# Mutating an antibody Fv against a deazaflavin-dependent oxidoreductase

The starting design is an antibody Fv that rests its heavy- and light-chain loops on a patch of helix, strands and loops. Its target is a nitroreductase family deazaflavin-dependent oxidoreductase from Streptomycetaceae, possibly one domain of the full protein. All structures here are modeled, so every binding effect is a prediction, not a measurement.

Target sequence: MPKAPNPERKYRTVTAFQRRLNAVVRRLPGQTLLETTGRVSGLPRRTPVGGRREGDSFWLVSEFGERSQYIRNIRADPRVRVRIRGRWHPGTAHLLPDDDPLARLRRLPRLNSVAVRAMGVGTGLLTVRVELEGQSRRS

Starting design: VH: EVQLQESGPGLVKPSETLSLTCTVSGDSTSYSQWNWIRQPPGRALEWMGYINSEGYTSYSLSLRSRITISRDTSKNQYSLRLSSVTAADTAMYYCALGGLLSFKSIYWGQGTTVTVSS VL: DIVLTQSPSSLSASVGDRVTITCRASESDSDGGFSWLHWFQQKPGKAPKLLIYLISKLQSGVPSRFSGSGSGTDFTLTISSLQPEDFATYYCQQTRGRITTFGQGTKLEIK

Predicted starting complex, target first:
Amino acid sequence: MPKAPNPERKYRTVTAFQRRLNAVVRRLPGQTLLETTGRVSGLPRRTPVGGRREGDSFWLVSEFGERSQYIRNIRADPRVRVRIRGRWHPGTAHLLPDDDPLARLRRLPRLNSVAVRAMGVGTGLLTVRVELEGQSRRS
Amino acid sequence: EVQLQESGPGLVKPSETLSLTCTVSGDSTSYSQWNWIRQPPGRALEWMGYINSEGYTSYSLSLRSRITISRDTSKNQYSLRLSSVTAADTAMYYCALGGLLSFKSIYWGQGTTVTVSS
Amino acid sequence: DIVLTQSPSSLSASVGDRVTITCRASESDSDGGFSWLHWFQQKPGKAPKLLIYLISKLQSGVPSRFSGSGSGTDFTLTISSLQPEDFATYYCQQTRGRITTFGQGTKLEIK
């Protein structure tokens, strides 16, 4: 019988690869970004994310949950911004440990949900809802 | 509805530690920041710092070396300690809940005056 | 620390006047940065009250004569038709890097 992969080794391998990819992808002009405040540095941190806007909410699933740096930043300061199709939207991030993250993934973009499922098995998926504050257009 | 009340000594001697407590009544579980803000007589508001529901703190740069904010979740209270006080620390002290992380409501205490004098 | 400078420091105006108060930040946001900028009203002997949040959003229960605008380093609070109850001191507030700063305040007196 095949044994389940070691979650710690999968986490280390996937996060090393993901860090390299994120450095390139976050510069793409159409990429959705999540901006959090660094919990130690206080500086903005921008992470490429997959997800979907539904009304006044932006939904995503973190593939590494509590191990993710942006999740830890959200715990220190849940004020975030999300760049959706080139526009920044301020909001408040809510970590939803009681939401079913696999059910949530079915409602997200197909390519992104497949990648998260493949990478996130055994690592503790976490649903995040960003409550968007709406747009300030003036100046 | 949430109500906040500051308490502590109104008079503190120079070089000693100012210590205040904020008691929160009502359900505060939906708010994530617990702030201290002060106002010297006739002067502007000064944000001092916060503690959040996860225990993370942030302090103003000018006070960082002297300030500690802590929380007792079992008593629904949080505290301010400011060490090595001088007359410049004479002010009205407010506790405030929610403000910076919730734009739907902000609750402020009534304030308590602390005078630093020998 | 970011410094917020308000103009004017005080002013007198009559009921019905249009009043504009400005707030200037010492640092501008980068491209893609929003300012977490808010406006508070404080009457003598009272705790401050939130009026405007996120530059231009009106807090619940605040009259529509209050409005906010701005971007970059420059922000304004406008009272379109001054009422007697608007006699107060007004503060802008900004948060950056989990550090919060208030402006020095603008005292509004009714003639």

H: and L: mark the binder's heavy and light chains, and target residues have no prefix. Numbering is sequential along each chain and follows no antibody scheme.

In CDR-H2, H:N52, H:E54 and H:Y56 meet the helical residues R75 and A76. In CDR-H3, H:L101 lies against P78 and R79, and H:F103 against E133. The light chain covers R79, R81 and P90, reaches R46 and E133, and extends L:R98 to T37, R39 and D77. Each candidate is built on the incumbent, the best design so far, and compared with it.

## Candidate 1: H:S32N and H:Y56W

Together these mutations are predicted to weaken binding sharply. H:S32 in CDR-H1 has no steady target contact, whereas H:Y56 rests on R75 and A76. The candidate yields no reliable pose. A bulkier indole may fit poorly against the helix, but the asparagine could also be responsible.

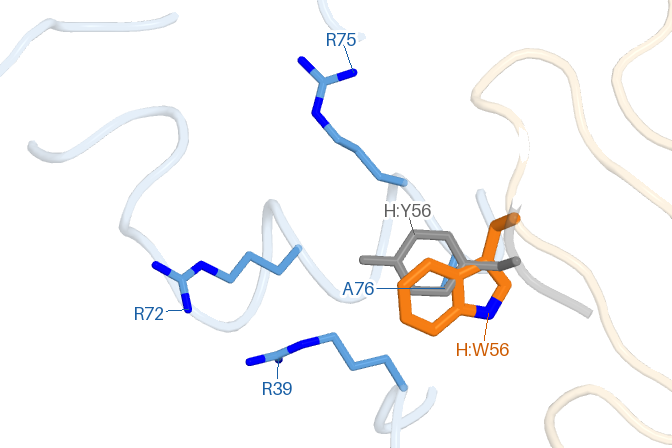
H:Y56W near R39, R72, R75 and A76, with the old side chain gray, the new one orange and target residues blue. The close-ups each come from a single predicted structure, whose polar contacts are dashed; a bond that most other predictions lack is treated as absent in the text.

## Candidate 2: H:F103L and L:S56P

This pair is predicted to diminish binding greatly. H:F103 lies against E133, and leucine removes its flat aromatic face. L:S56 makes no lasting contact, though proline could distort CDR-L2, whose L:L54 and L:K57 also meet E133. With no dependable pose, both explanations remain inferences.

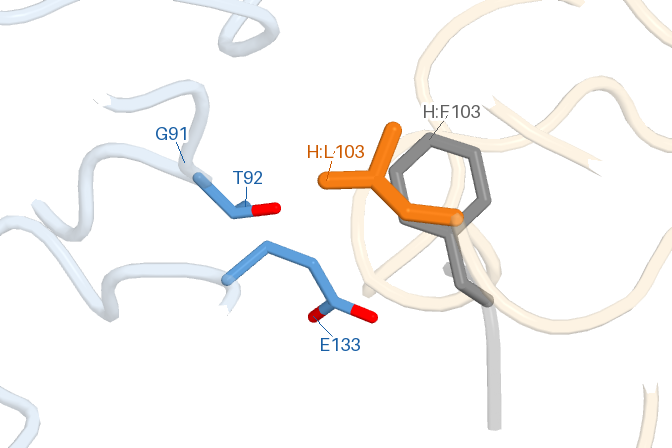
H:F103L beside G91, T92 and E133.

## Candidate 3: L:G32S

A serine here is predicted to strengthen binding. The CDR-L1 glycine has no steady contact, but serine hydrogen-bonds to R81 and sits against W88. Nearby, L:D29 gains a salt bridge to R81. A small hydroxyl suits an exposed arginine, and serine may also steady the loop. L:G32S is carried forward.

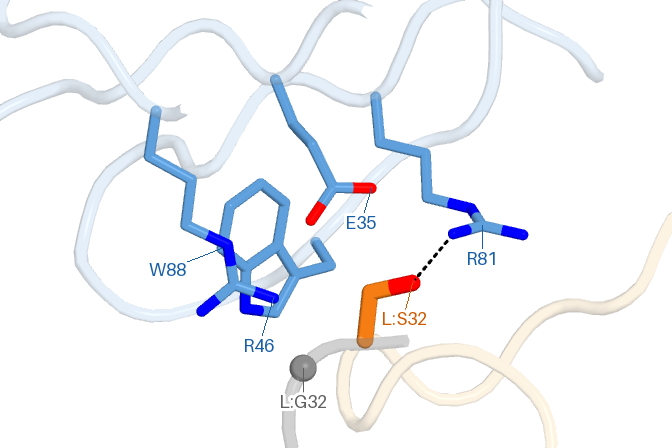
L:G32S among E35, R46, R81 and W88.

## Candidate 4: H:T29S and L:T95I

A large loss of binding is predicted for this combination. H:T29 in CDR-H1 makes no persistent contact, while L:T95 in CDR-L3 touches R79. Isoleucine replaces a hydroxyl with hydrocarbon beside a charged group, which may be unfavorable. No convincing pose emerges, and the two effects cannot be separated.

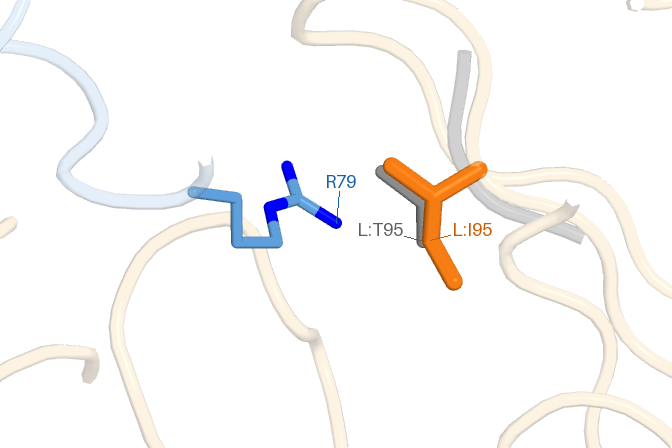
L:T95I next to R79, with the variant overlaid on the earlier design's pose.

## Candidate 5: H:Y56D and L:R98F

These substitutions are predicted to weaken binding severely. In the incumbent, H:Y56 covers R39, R75 and A76. L:R98, in CDR-L3, lies along T37 and D77 and hydrogen-bonds to the R39 backbone. Aspartate gives up the ring's broad surface, and phenylalanine cannot donate a side-chain hydrogen bond. Either loss might explain why no trustworthy pose forms.

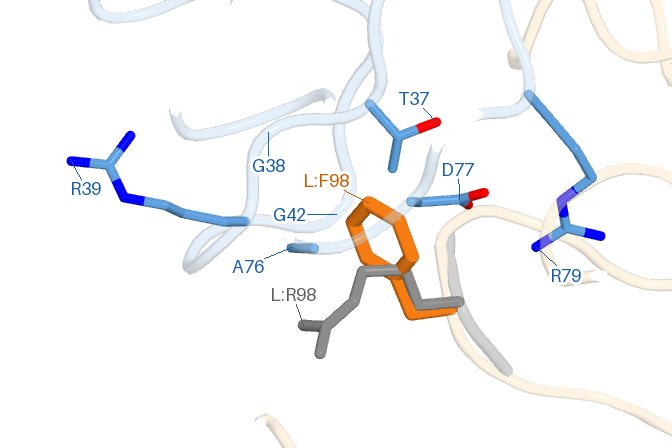
L:R98F near T37, R39, D77 and R79, with the variant overlaid on the earlier design's pose.

## Candidate 6: L:S32G and L:R98G

Two glycines are predicted to diminish binding drastically, and the pose becomes uncertain. One removes the serine that meets R81 and W88, and the other removes the arginine that reaches T37, R39 and D77. The starting design adopts a pose with glycine at L:32, so suspicion falls mainly on L:R98G.

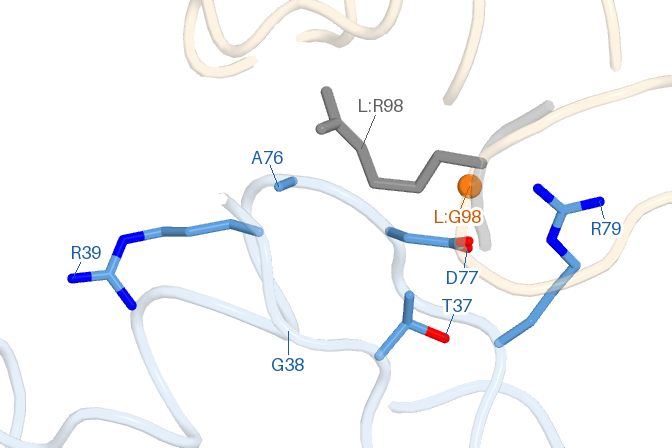
L:R98G near T37, G38, R39 and D77.

## Candidate 7: H:G98K

On its own, this lysine is predicted to weaken binding greatly. H:G98, at the base of CDR-H3, has no steady contact, and the mutant has no reliable pose. A long, positive side chain might crowd the loop or repel nearby R79 in this incumbent.

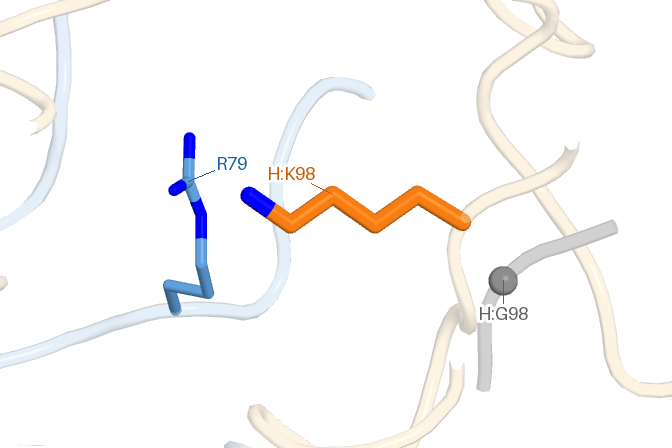
H:G98K and the target's R79.

## Candidate 8: H:Y56F and L:F34L

Though conservative, the pair is predicted to diminish binding steeply. H:Y56 loses only its hydroxyl beside R39, R75 and A76. L:F34 in CDR-L1 leans on W88 and P90 while its backbone hydrogen-bonds to R81, and leucine may cover those rings less well. No credible pose is available to show which change matters.

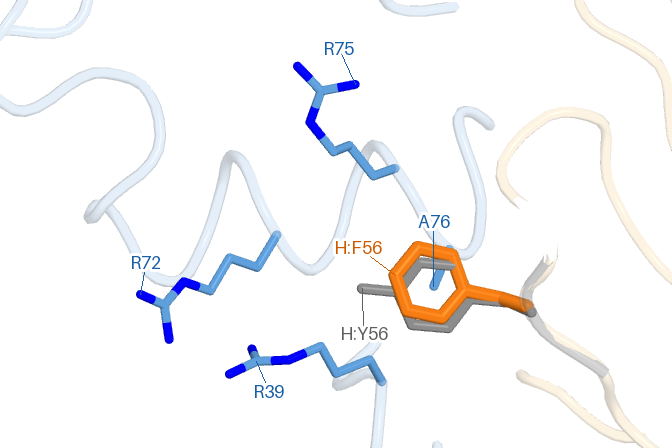
H:Y56F beside R39, R72, R75 and A76.

## Candidate 9: L:R98T

This single mutation is predicted to weaken binding sharply. The arginine's contacts with T37, D77 and the R39 backbone give way to an unresolved pose. Threonine is polar but short and uncharged, so the position probably needs arginine's reach, charge or both. That reading also fits the phenylalanine and glycine candidates.

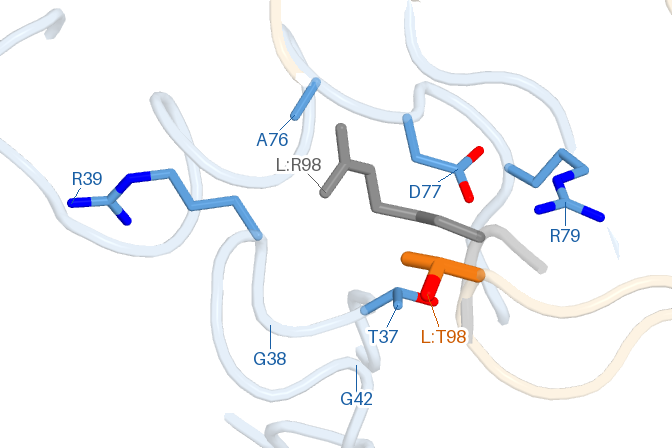
L:R98T near T37, R39, G42 and D77.

## Candidate 10: H:F103W and L:S32G

The two changes are predicted to diminish binding. H:F103 rests on R79 in the incumbent, but tryptophan finds no steady partner. Glycine at L:32 only grazes R81 and W88, losing the serine's hydrogen bond. The pose shifts, and H:L100 leaves H94. Undoing a favorable mutation probably contributes, so the tryptophan's own cost is unclear.

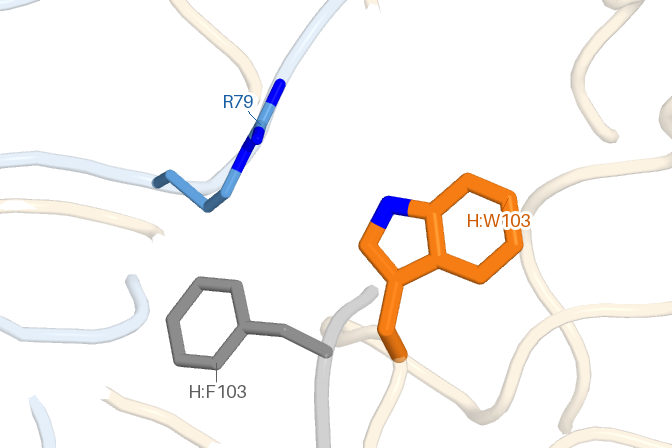
H:F103W and the target's R79.

## Candidate 11: L:S30W and L:T95E

This combination is predicted to boost binding. In CDR-L1, L:S30 trades its hydrogen bond to R81 for tryptophan stacking against P44. L:E95 keeps the threonine's contact with R79 and adds a salt bridge. Meanwhile, L:D29 loses its salt bridge to R81, and L:S32 releases R81 and W88.

An aromatic ring suits proline and a carboxylate suits arginine. These gains appear to outweigh the losses, though neither mutation is tested alone. Both join the incumbent.

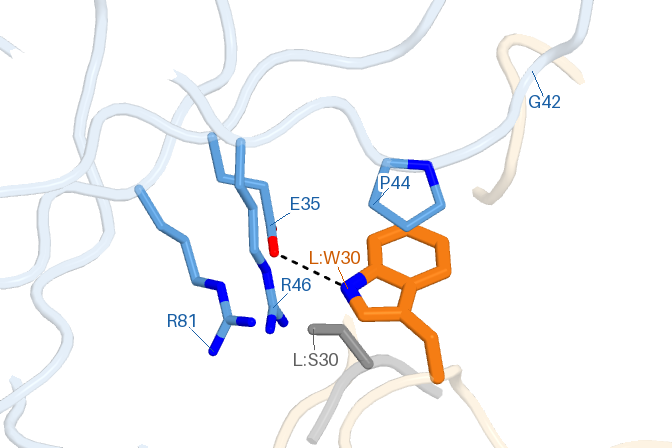
L:S30W among E35, G42, P44, R46 and R81.

## Candidate 12: L:W30V and L:R98W

Here the mutations are predicted to weaken binding substantially. Valine offers P44 much less surface than tryptophan does. At L:98, tryptophan is large but lacks the charge and flexibility of the arginine that spans T37, R39 and D77. No dependable pose results, as with the other L:R98 replacements, although valine may share the blame.

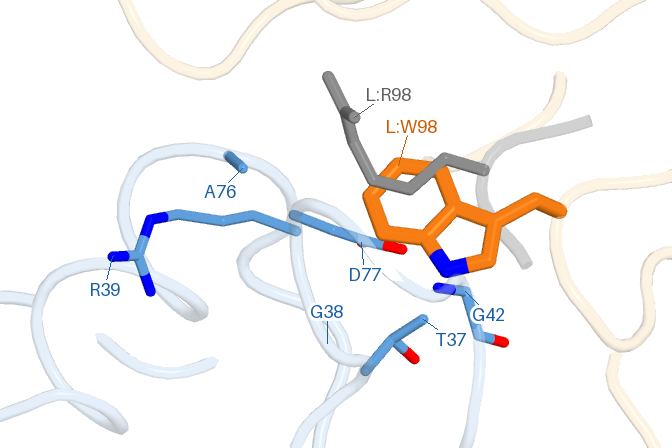
L:R98W near T37, R39, G42 and D77.

## Candidate 13: H:G98K and L:S35D

Together, the lysine and aspartate are predicted to strengthen binding. Neither original residue has a steady contact. H:K98 now lies close to the like-charged R79, and L:D35 in CDR-L1 just brushes R81. The pose shifts: H:Y31 gains R75, H:E54 gains A76, and H:Y56 moves from R75 to R39. H:N52 loses its hydrogen bond to the R75 backbone, and L:F34 no longer rests on R81.

The mutated residues' own contacts do not explain the gain. H:G98K alone fares badly in Candidate 7, so the added acids L:E95 and L:D35 may offset its charge, but this is untested. Both mutations are carried forward.

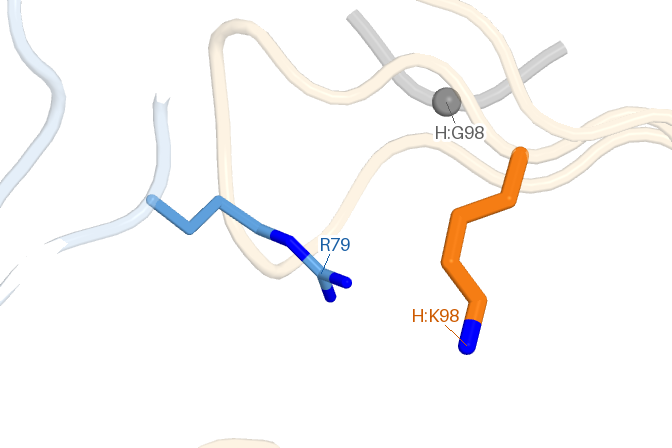
H:G98K shown with R79.

## Candidate 14: H:T29S and H:Y31I

These CDR-H1 changes are predicted to diminish binding greatly. H:29 makes no steady contact as either residue. H:Y31 lies across R75 and P78, whereas isoleucine engages neither. In the shifted pose, H:N52 and H:Y56 return to R75 and L:R98 touches A76, but H:E54 leaves A76, H:Y56 leaves V40 and H:L100 leaves D77. Losing the ring is a plausible cause, although H:T29S also appears in the much poorer Candidate 4.

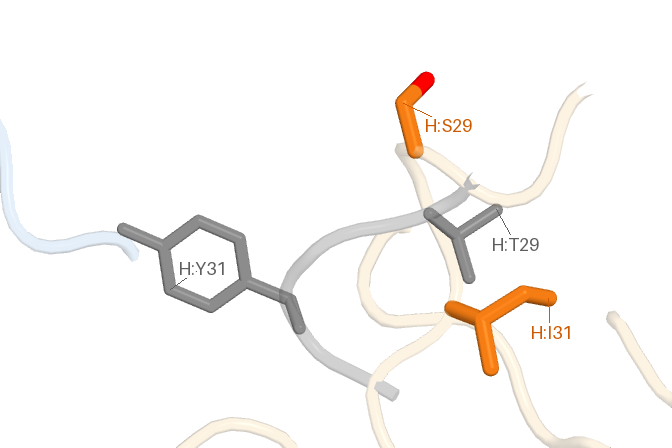
H:Y31I and H:T29S, with the old binder overlaid on the new pose and no target residue near enough to draw.

## The final design

Candidate 13 is the best overall, carrying H:G98K, L:S30W, L:G32S, L:S35D and L:T95E. It is predicted to bind far more strongly than the starting design, with moderate confidence in the modeled interface.

Final sequence: VH: EVQLQESGPGLVKPSETLSLTCTVSGDSTSYSQWNWIRQPPGRALEWMGYINSEGYTSYSLSLRSRITISRDTSKNQYSLRLSSVTAADTAMYYCALKGLLSFKSIYWGQGTTVTVSS VL: DIVLTQSPSSLSASVGDRVTITCRASESDWDSGFDWLHWFQQKPGKAPKLLIYLISKLQSGVPSRFSGSGSGTDFTLTISSLQPEDFATYYCQQERGRITTFGQGTKLEIK

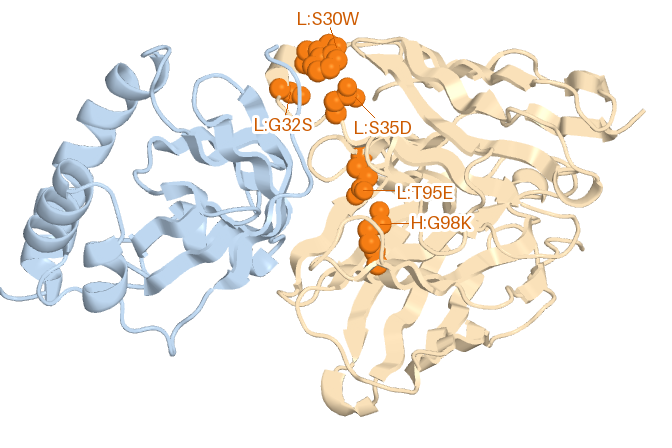
The final complex, with the target pale blue, the binder pale orange and side chains that differ from the start as orange spheres.

## What this target wants

The predictions favor a binder centered on R79, with an acid at L:95 for a salt bridge and H:L100, H:F103 and L:W36 providing nonpolar cover. Around the helix, they favor tyrosine at H:31 against R75 and P78, and at H:56 against R39, V40 and A76. L:F34 supplies a ring against E35, T36, T37 and P44, while L:L54 and L:K57 hold E133. Evidence for the individual rings comes from paired mutations and is less certain.

The clearest preference is arginine at L:98, which in the final model hydrogen-bonds to the V40 backbone and touches G42. CDR-L1 benefits from serine at L:32 and accommodates tryptophan at L:30, although their initial contacts do not persist in the final pose.

The predictions argue against short or aromatic replacements for L:R98, against casual swaps of interface rings, and against adding positive charge near R79 without nearby acids to balance it.